# Shaping a minibinder against MraZ

The site on MraZ, a transcriptional regulator from an Alphaproteobacteria bacterium, posed a mixed chemical problem. Its helices offered leucine, isoleucine, methionine and phenylalanine side chains for burial, but glutamates lay among them and in the adjoining loops. A binder had to cover the greasy surface while leaving those acids either solvated or hydrogen bonded.

Target sequence: MALFLSTSINKIDSKGRVSVPAGWRTAIAEQGVDITSASNASRHGIFVYPSLEGATIEGGGAAWRDSIGIMLEEFDPFTQERALLNDAIFGRSEFLSFDGEGRVIPSQTLLDHAGIDKEICFVGLGERFQIWEPKAYTATRTDVQRSEAAKLLQGLTSPAKIKRGDTQ

Starting minibinder, 68 residues: SKRKIELTERQIDILVIFLSGFPYDENGEYILNENSPLIRALKEVMDPESYEELAERLAEKIKARAAQ

A model of the two together, with the target as the first chain:
């Protein structure tokens, strides 16, 4: 199975187009060949939706899209939780086709959700990927690094301290 | 009217897949993002006891996954 690797930043041009990394375009094409519901069109674009967690865009190829469908089958068809997930993921999803140069045009709705203006940060997560505004991505990584450093210092000075994750 | 909703461990694991952001508190502990669209939607349909129980289990699973 081809994977989405690495992190990269690409500019959005004056026509709203942004290049998808070449390795990712290959991964998408290979996933589309290996699944039963894939069409030739699904091999030439990305499946994306606004994050259910925060101000990012989640995405993948046809294999990831189909995996979400299988996961949602664990929820009964007439329950509110399944309706929420279907609306949040498939109801707000978009398929962004590659042009002849491997570029896509994200909708303004997607760009607004992620706070993206001029540049897109593509973050590979193996079987799927995320799209970020670059400064937001850097800020989030910095906060995580500081938090991990704080946990290390806390562990060195109070190794017997019980950590519950409760904050007041 | 909010409802009592009980999810299986498998269903909760699936929700965790969609809640893999990076919010941490001031002590460096991963916490449940109350501003998450999924979390807000669940709060609107679940009764308070069901929601509190689910939120605790989600936070525990997200923490456990991040520790690996």

All structures and binding effects described here were predicted by computation, and none was measured. Each step made one or more replacements in the reference, meaning the best design up to that point. MraZ residues are marked as the target's, and all others belong to the binder.

## The N-terminal loop

Step 1 made the replacement I5->T, at an isoleucine that only grazed target Q80 and E81. Predicted binding was weaker, and the variant could not be placed reliably on the target. So slight a contact did not readily explain the loss.

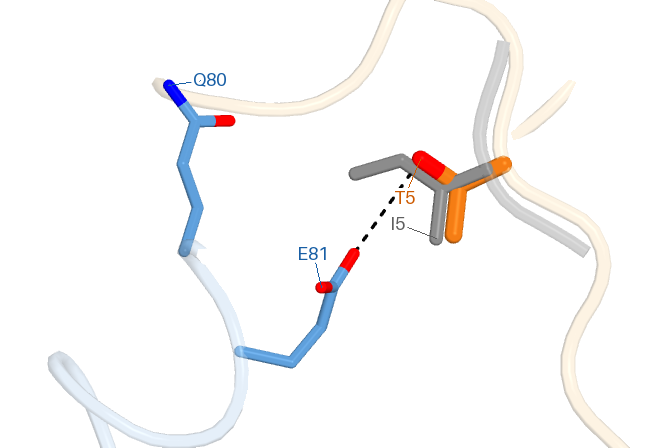
I5->T near target Q80 and E81, with the old side chain gray, the new one orange and target residues blue. Here and below, any dashes link polar atoms that lie close in one sampled model; the discussion ignores those that don't recur across predictions.

Step 2 tried L7->F, where the leucine rested against target E81. Predicted binding was essentially unchanged, and the starting design remained the reference. The ring kept that contact and reached target F75, while binder F22 met target E53, but the added contact brought no evident benefit.

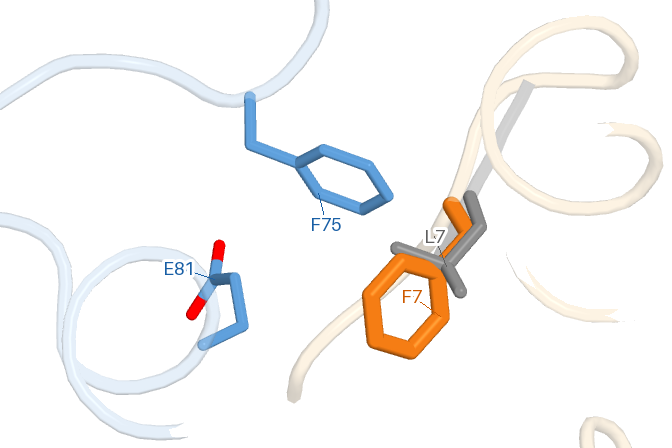
L7->F beside target F75 and E81.

## The central loop and the start of helix 2

Step 3 combined R10->Q + G21->M + L42->I. The arginine lay against target E74, while the glycine and leucine only brushed target E53 and L84, respectively. The variant was a far poorer predicted binder, with no dependable bound arrangement. Glycine permits turns that other residues resist, so the loop may have been strained, although no replacement was isolated.

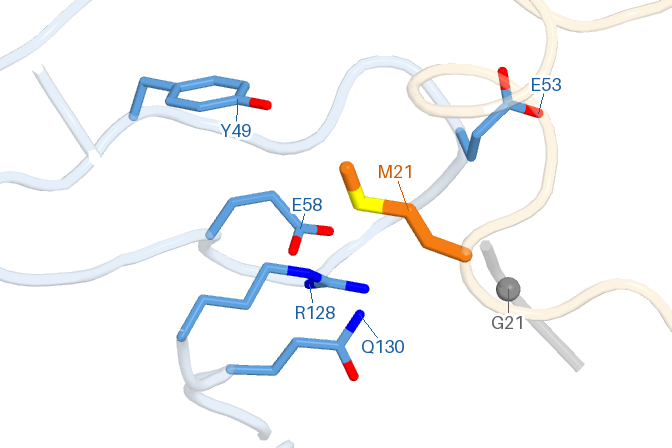
G21->M among target Y49, E53, E58, R128 and Q130.

Step 4 introduced L19->F + G21->E + S36->D. L19 and S36 contacted target E53, G21 skimmed it, and S36 also hydrogen bonded to the backbone of target L52. The set was predicted to diminish binding sharply, and no trustworthy complex emerged. Two new carboxylates near a target glutamate suggested repulsion, though the lost glycine or the bulkier ring could also have mattered.

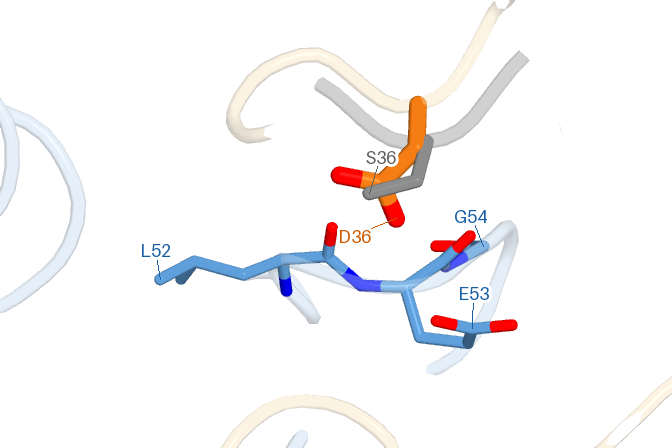
S36->D laid onto the earlier design's pose, near target L52, E53 and G54.

Step 5 tested I5->L + N27->V + P37->N. I5 lightly touched target Q80 and E81, as N27 did target Q154, whereas P37 sat against target L52 and E53. Predicted binding was much weaker, and the binder's placement became uncertain. Losing a proline that both covered the target loop and stiffened the start of helix 2 was one plausible cause.

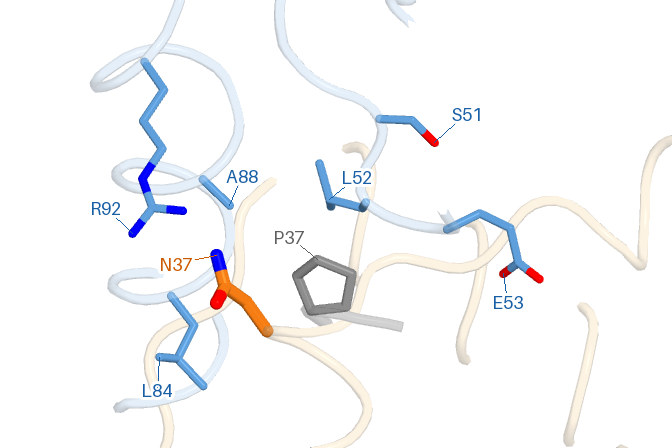
P37->N laid onto the earlier design's pose, with target L52, E53 and L84 among the neighbors.

Step 6 made I31->T at a loop position without persistent target contact. Predicted binding held level, and the replacement was not adopted. Threonine also stayed off the target, suggesting that this position tolerated a smaller, more polar residue.

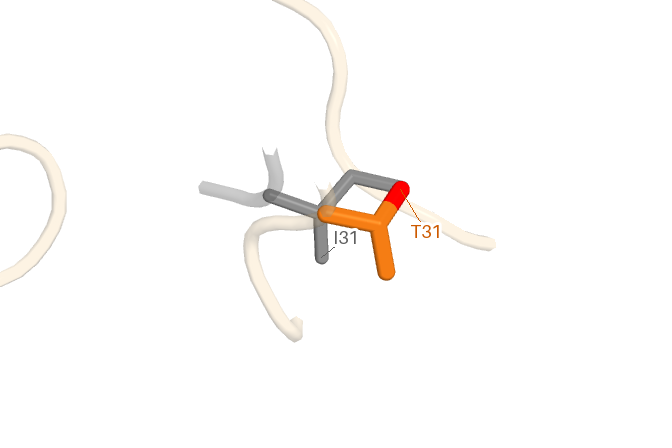
I31->T, with no target residue close enough to be drawn.

Step 7 made S36->R alone, replacing the serine that bonded to the backbone of target L52 and touched target E53. This gave a much poorer predicted binder that could not be positioned with confidence. Although its charge complemented the nearby glutamate, arginine was probably too large for this close approach.

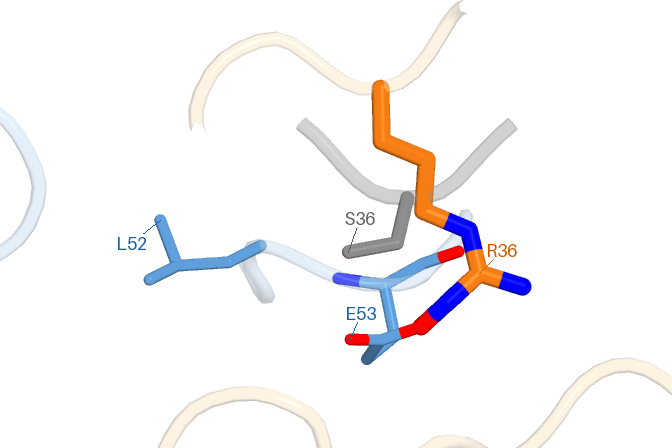
S36->R next to target L52 and E53.

## The contact helices and the loop between them

Step 8 brought together I17->Y + F22->Q + V45->I. I17 scarcely reached target W64, M71 and R128, F22 lay on target T140 and V144, and V45 met target Q80 and L84. Predicted binding was stronger, and this variant became the reference.

Y17 hydrogen bonded to target W64 and leaned on target M71, Q22 bonded to target E53, and I45 added target E81 to its neighbors. Binder F18 also gained target Y49, while Y24 left target V144. The new polar partnerships plausibly helped, but credit could not be divided among the replacements.

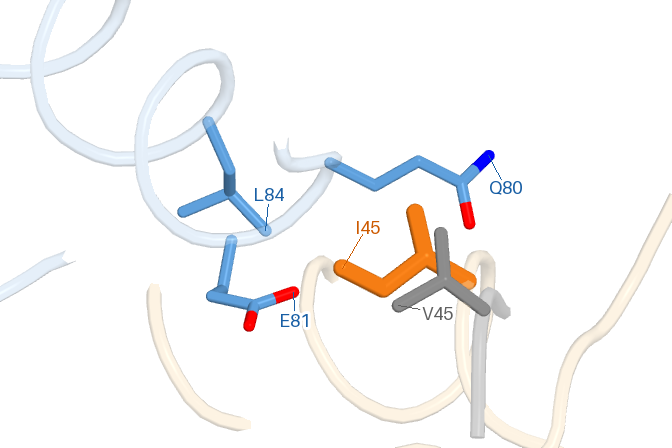
V45->I against target Q80, E81 and L84.

Step 9 applied R3->E + Y17->I + Q22->D. R3 touched target Q80, and Y17 and Q22 held the new bonds to target W64 and E53. Predicted binding stayed about the same, so the reference stood. Both bonds disappeared and E3 hardly reached target Q80, but I17 still covered target M71 and R10 formed a salt bridge with target E74. Either that bridge compensated, or the lost bonds had contributed little.

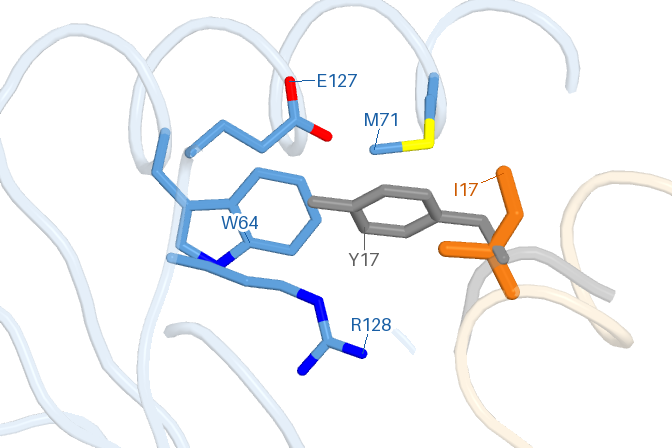
Y17->I near target W64, M71, E127 and R128.

Step 10 made A41->F, where alanine sat against target L84. The replacement was predicted to diminish binding. Phenylalanine still touched that leucine and R3 gained a hydrogen bond to target Q80, but I45 lost target L84 and L7 lost target E81. The rigid ring may have propped neighboring surfaces apart.

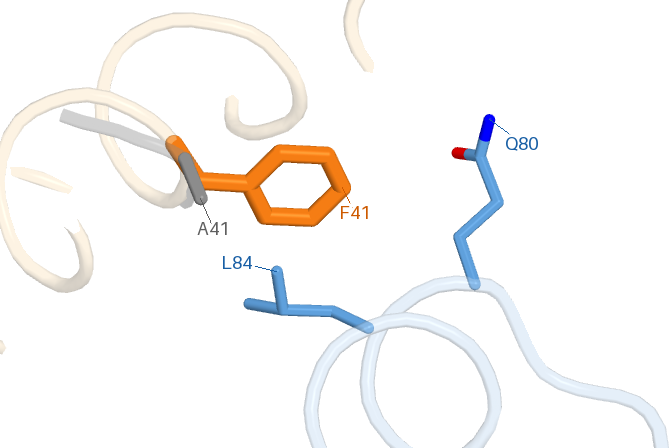
A41->F beside target Q80 and L84.

Step 11 combined Q22->R + P23->R + L38->H. Q22 bonded to target E53, P23 had no lasting contact, and L38 held target L52 through both side-chain packing and a backbone-to-backbone hydrogen bond. Predicted binding was far weaker, with no reliable complex to inspect. Putting polar histidine into a leucine pairing was a likely cost, though the adjacent arginines could have shared the blame.

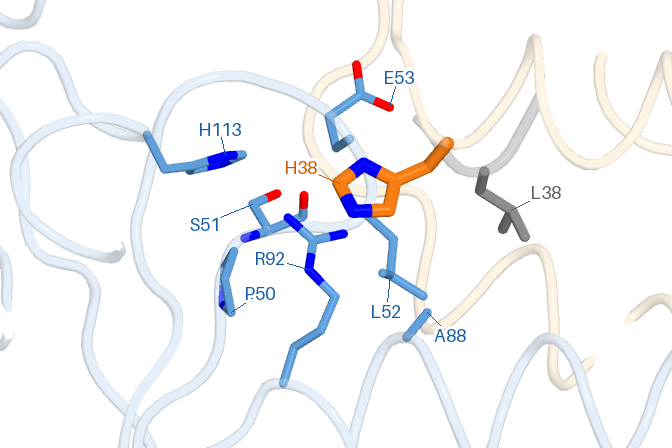
L38->H laid onto the earlier design's pose, near target S51, L52, E53 and A88.

Step 12 tried S1->Y + F18->V + L19->S. S1 was free of the target, F18 nestled among target Y49, L52, I68, L72 and I89, and L19 grazed target L52 and E53. The result was a far poorer predicted binder.

The binder shifted, and V18 retained packing only with target I89. New polar contacts appeared, including backbone bonds from V18 to target Y49 and from S19 to target S51. They apparently could not make up for an underfilled hydrophobic pocket, although the valine was not tested alone.

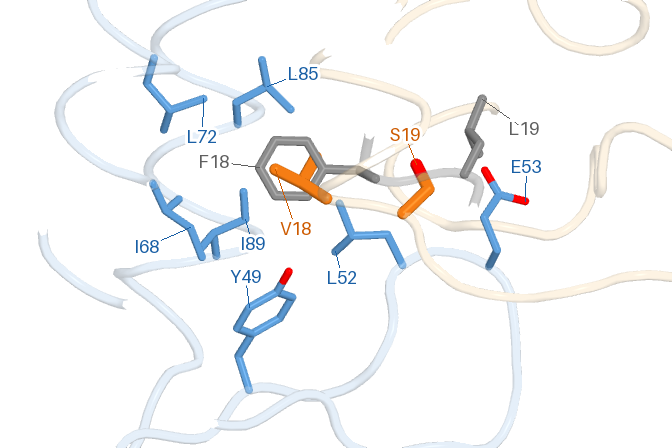
F18->V + L19->S among target Y49, L52, E53, I68, L72 and I89.

Step 13 made P23->S, at a proline with no stable hold on the target. The replacement was predicted to boost binding and was carried forward. S23 hydrogen bonded to target E53 through both backbone and side chain, probably because serine supplies an amide hydrogen and a hydroxyl that proline lacks.

Nearby, Y24 regained target V144, the G28 backbone bonded to target S147, and L42 met target L84. The Q22 side chain traded its bond to target E53 for bonds to target S51, T56 and E58, while S36 lost its bond to target L52.

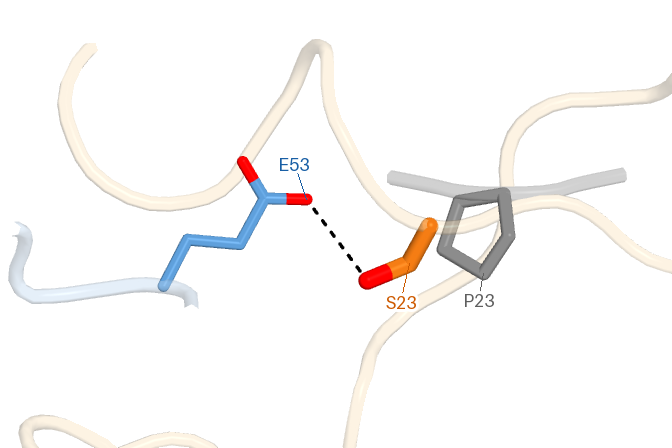
P23->S beside target E53.

Step 14 introduced F18->W + L19->M + Q22->R. F18 occupied its pocket, L19 brushed target L52 and E53, and Q22 made its new hydrogen bonds while resting on target W132. Predicted binding was much weaker.

Tryptophan spread to target M71, L72, F75 and L85 but left target Y49. R22 merely skimmed target V144, and S23 lost its bonds to target E53. Collapse of this polar network seemed the likely cost, whether the arginine or the larger ring had caused it.

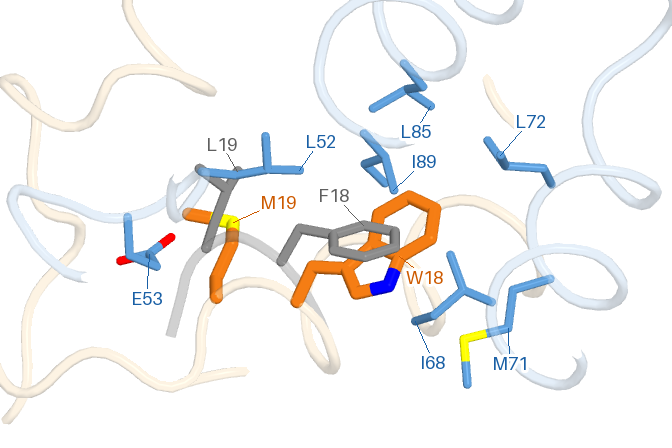
F18->W + L19->M among target L52, E53, I68, M71, L85 and I89.

## Outlying positions and the face of helix 2

Step 15 placed A64->E in helix 3, where alanine had no regular target partner. Predicted binding was much the same, leaving the reference unchanged. The glutamate found no partner either, consistent with a position outside the interface.

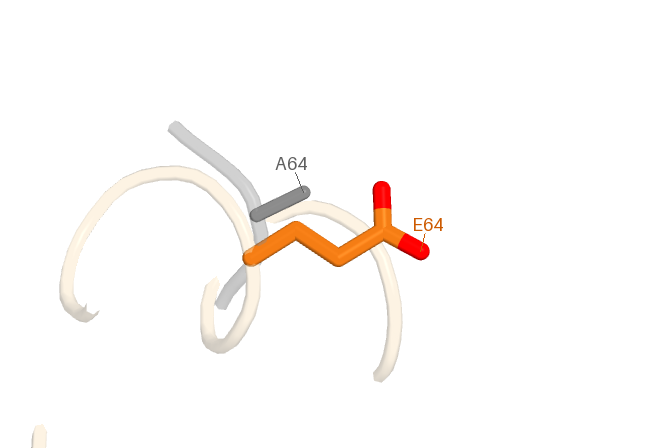
A64->E, with no target residue near enough to be shown.

Step 16 joined I31->T + S36->A + I39->M. Of the old residues, only S36 consistently touched the target, at E53. The variant was a better predicted binder and became the reference. A36 kept that contact, while T31 and M39 made none that lasted, so contacts did not explain the gain. Because I31->T had been neutral earlier, the other two replacements were likelier contributors, perhaps through the binder's own fold.

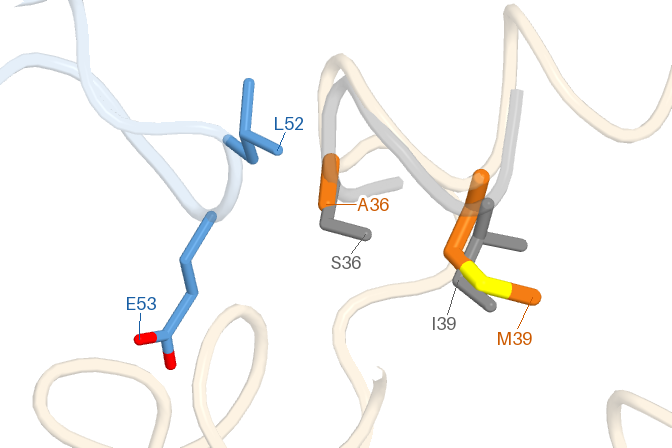
S36->A + I39->M with target L52 and E53.

Step 17 tested L15->F + E29->Y + L38->Q. L15 lay against target F75 and L85, E29 touched target K151, and L38 gripped target L52. Together they were predicted to diminish binding greatly.

F15 and Y29 kept the same partners. Q38 touched target L52 and L84 but lost the backbone hydrogen bond, and P37 slipped off target L52, despite some added contacts elsewhere. As in step 11, a polar residue at binder position 38 was suspected but not isolated.

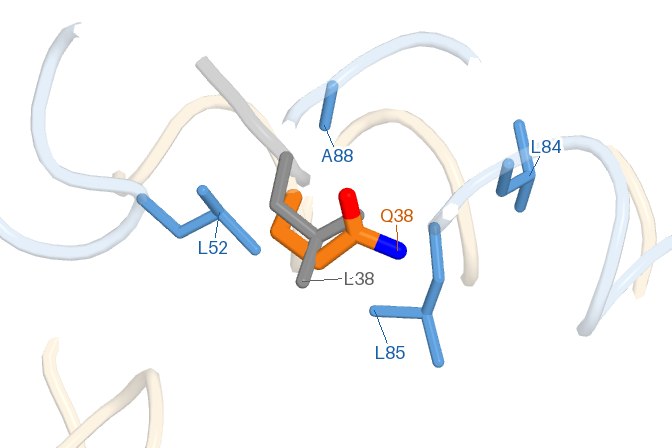
L38->Q among target L52, L84, L85 and A88.

Step 18 made Y30->P, at a loop tyrosine without sustained target contact. Predicted binding was stronger, and the replacement was kept. Proline also stayed off the target, but F18 regained target L72, and the bond from Q22 to target E58, seen earlier, returned. Proline may have steadied the loop in a shape suited to the site.

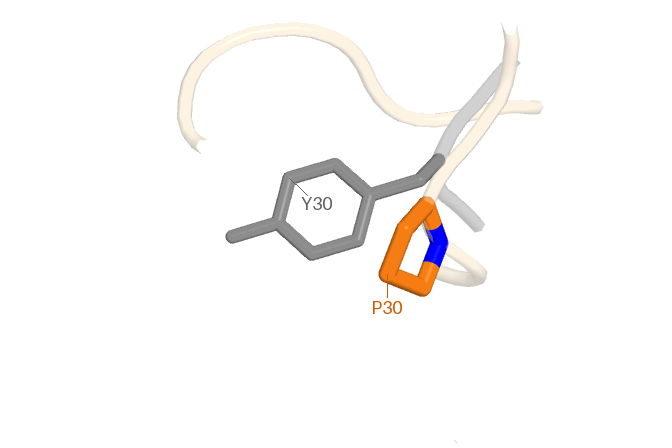
Y30->P, with no target residue within drawing distance.

Step 19 tried A41->R, at the alanine resting on target L84. Predicted binding showed no clear change, and alanine was retained. Arginine preserved the contact and added a salt bridge to target D87. Its flexible chain probably fitted where phenylalanine had not, while the cost of desolvating the charges may have offset the bridge.

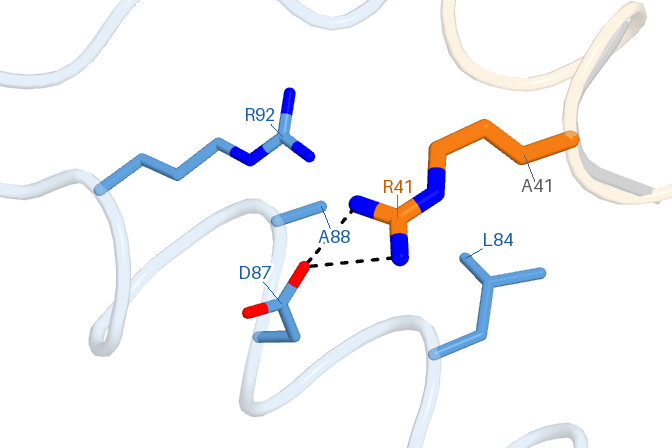
A41->R near target L84, D87, A88 and R92.

## The whole interface

The best design came from step 18 and carried I17->Y + F22->Q + P23->S + Y30->P + I31->T + S36->A + I39->M + V45->I. It was a far better predicted binder than the start, with a confidently modelled interface.

Final sequence: SKRKIELTERQIDILVYFLSGQSYDENGEPTLNENAPLMRALKEIMDPESYEELAERLAEKIKARAAQ

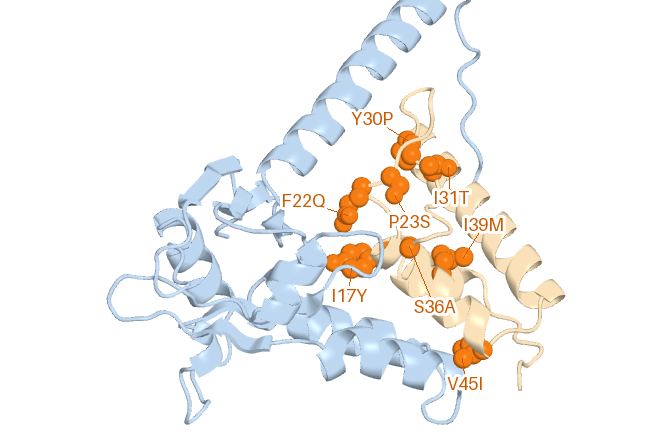
The final complex, with the target pale blue, the binder pale orange and side chains that differ from the start as orange spheres.

The predictions favored a hydrophobic face on helix 1, with I14 and L15 covering target M71, F75 and L85, and phenylalanine at position 18 filling the pocket around target L52, I68 and I89. Q11 and Y17 added hydrogen bonds, although the tyrosine appeared replaceable. On helix 2, they favored P37 and nonpolar L38 against target L52, a small neutral residue just before them at position 36, and aliphatic side chains around target L84. In the loop, they favored neutral hydrogen bonders, Q22 and S23, around target E53, along with proline at position 30.

The choices to avoid, by these predictions, were threonine at binder position 5, arginine at 36 and phenylalanine at 41. Combined replacements also cast doubt on losing G21 or P37, resizing F18, or placing arginine at 22, aspartate at 36 or a polar residue at 38. Extra contacts alone did not ensure stronger predicted binding, and the favored designs kept both the pocket filled and the target loop hydrogen bonded.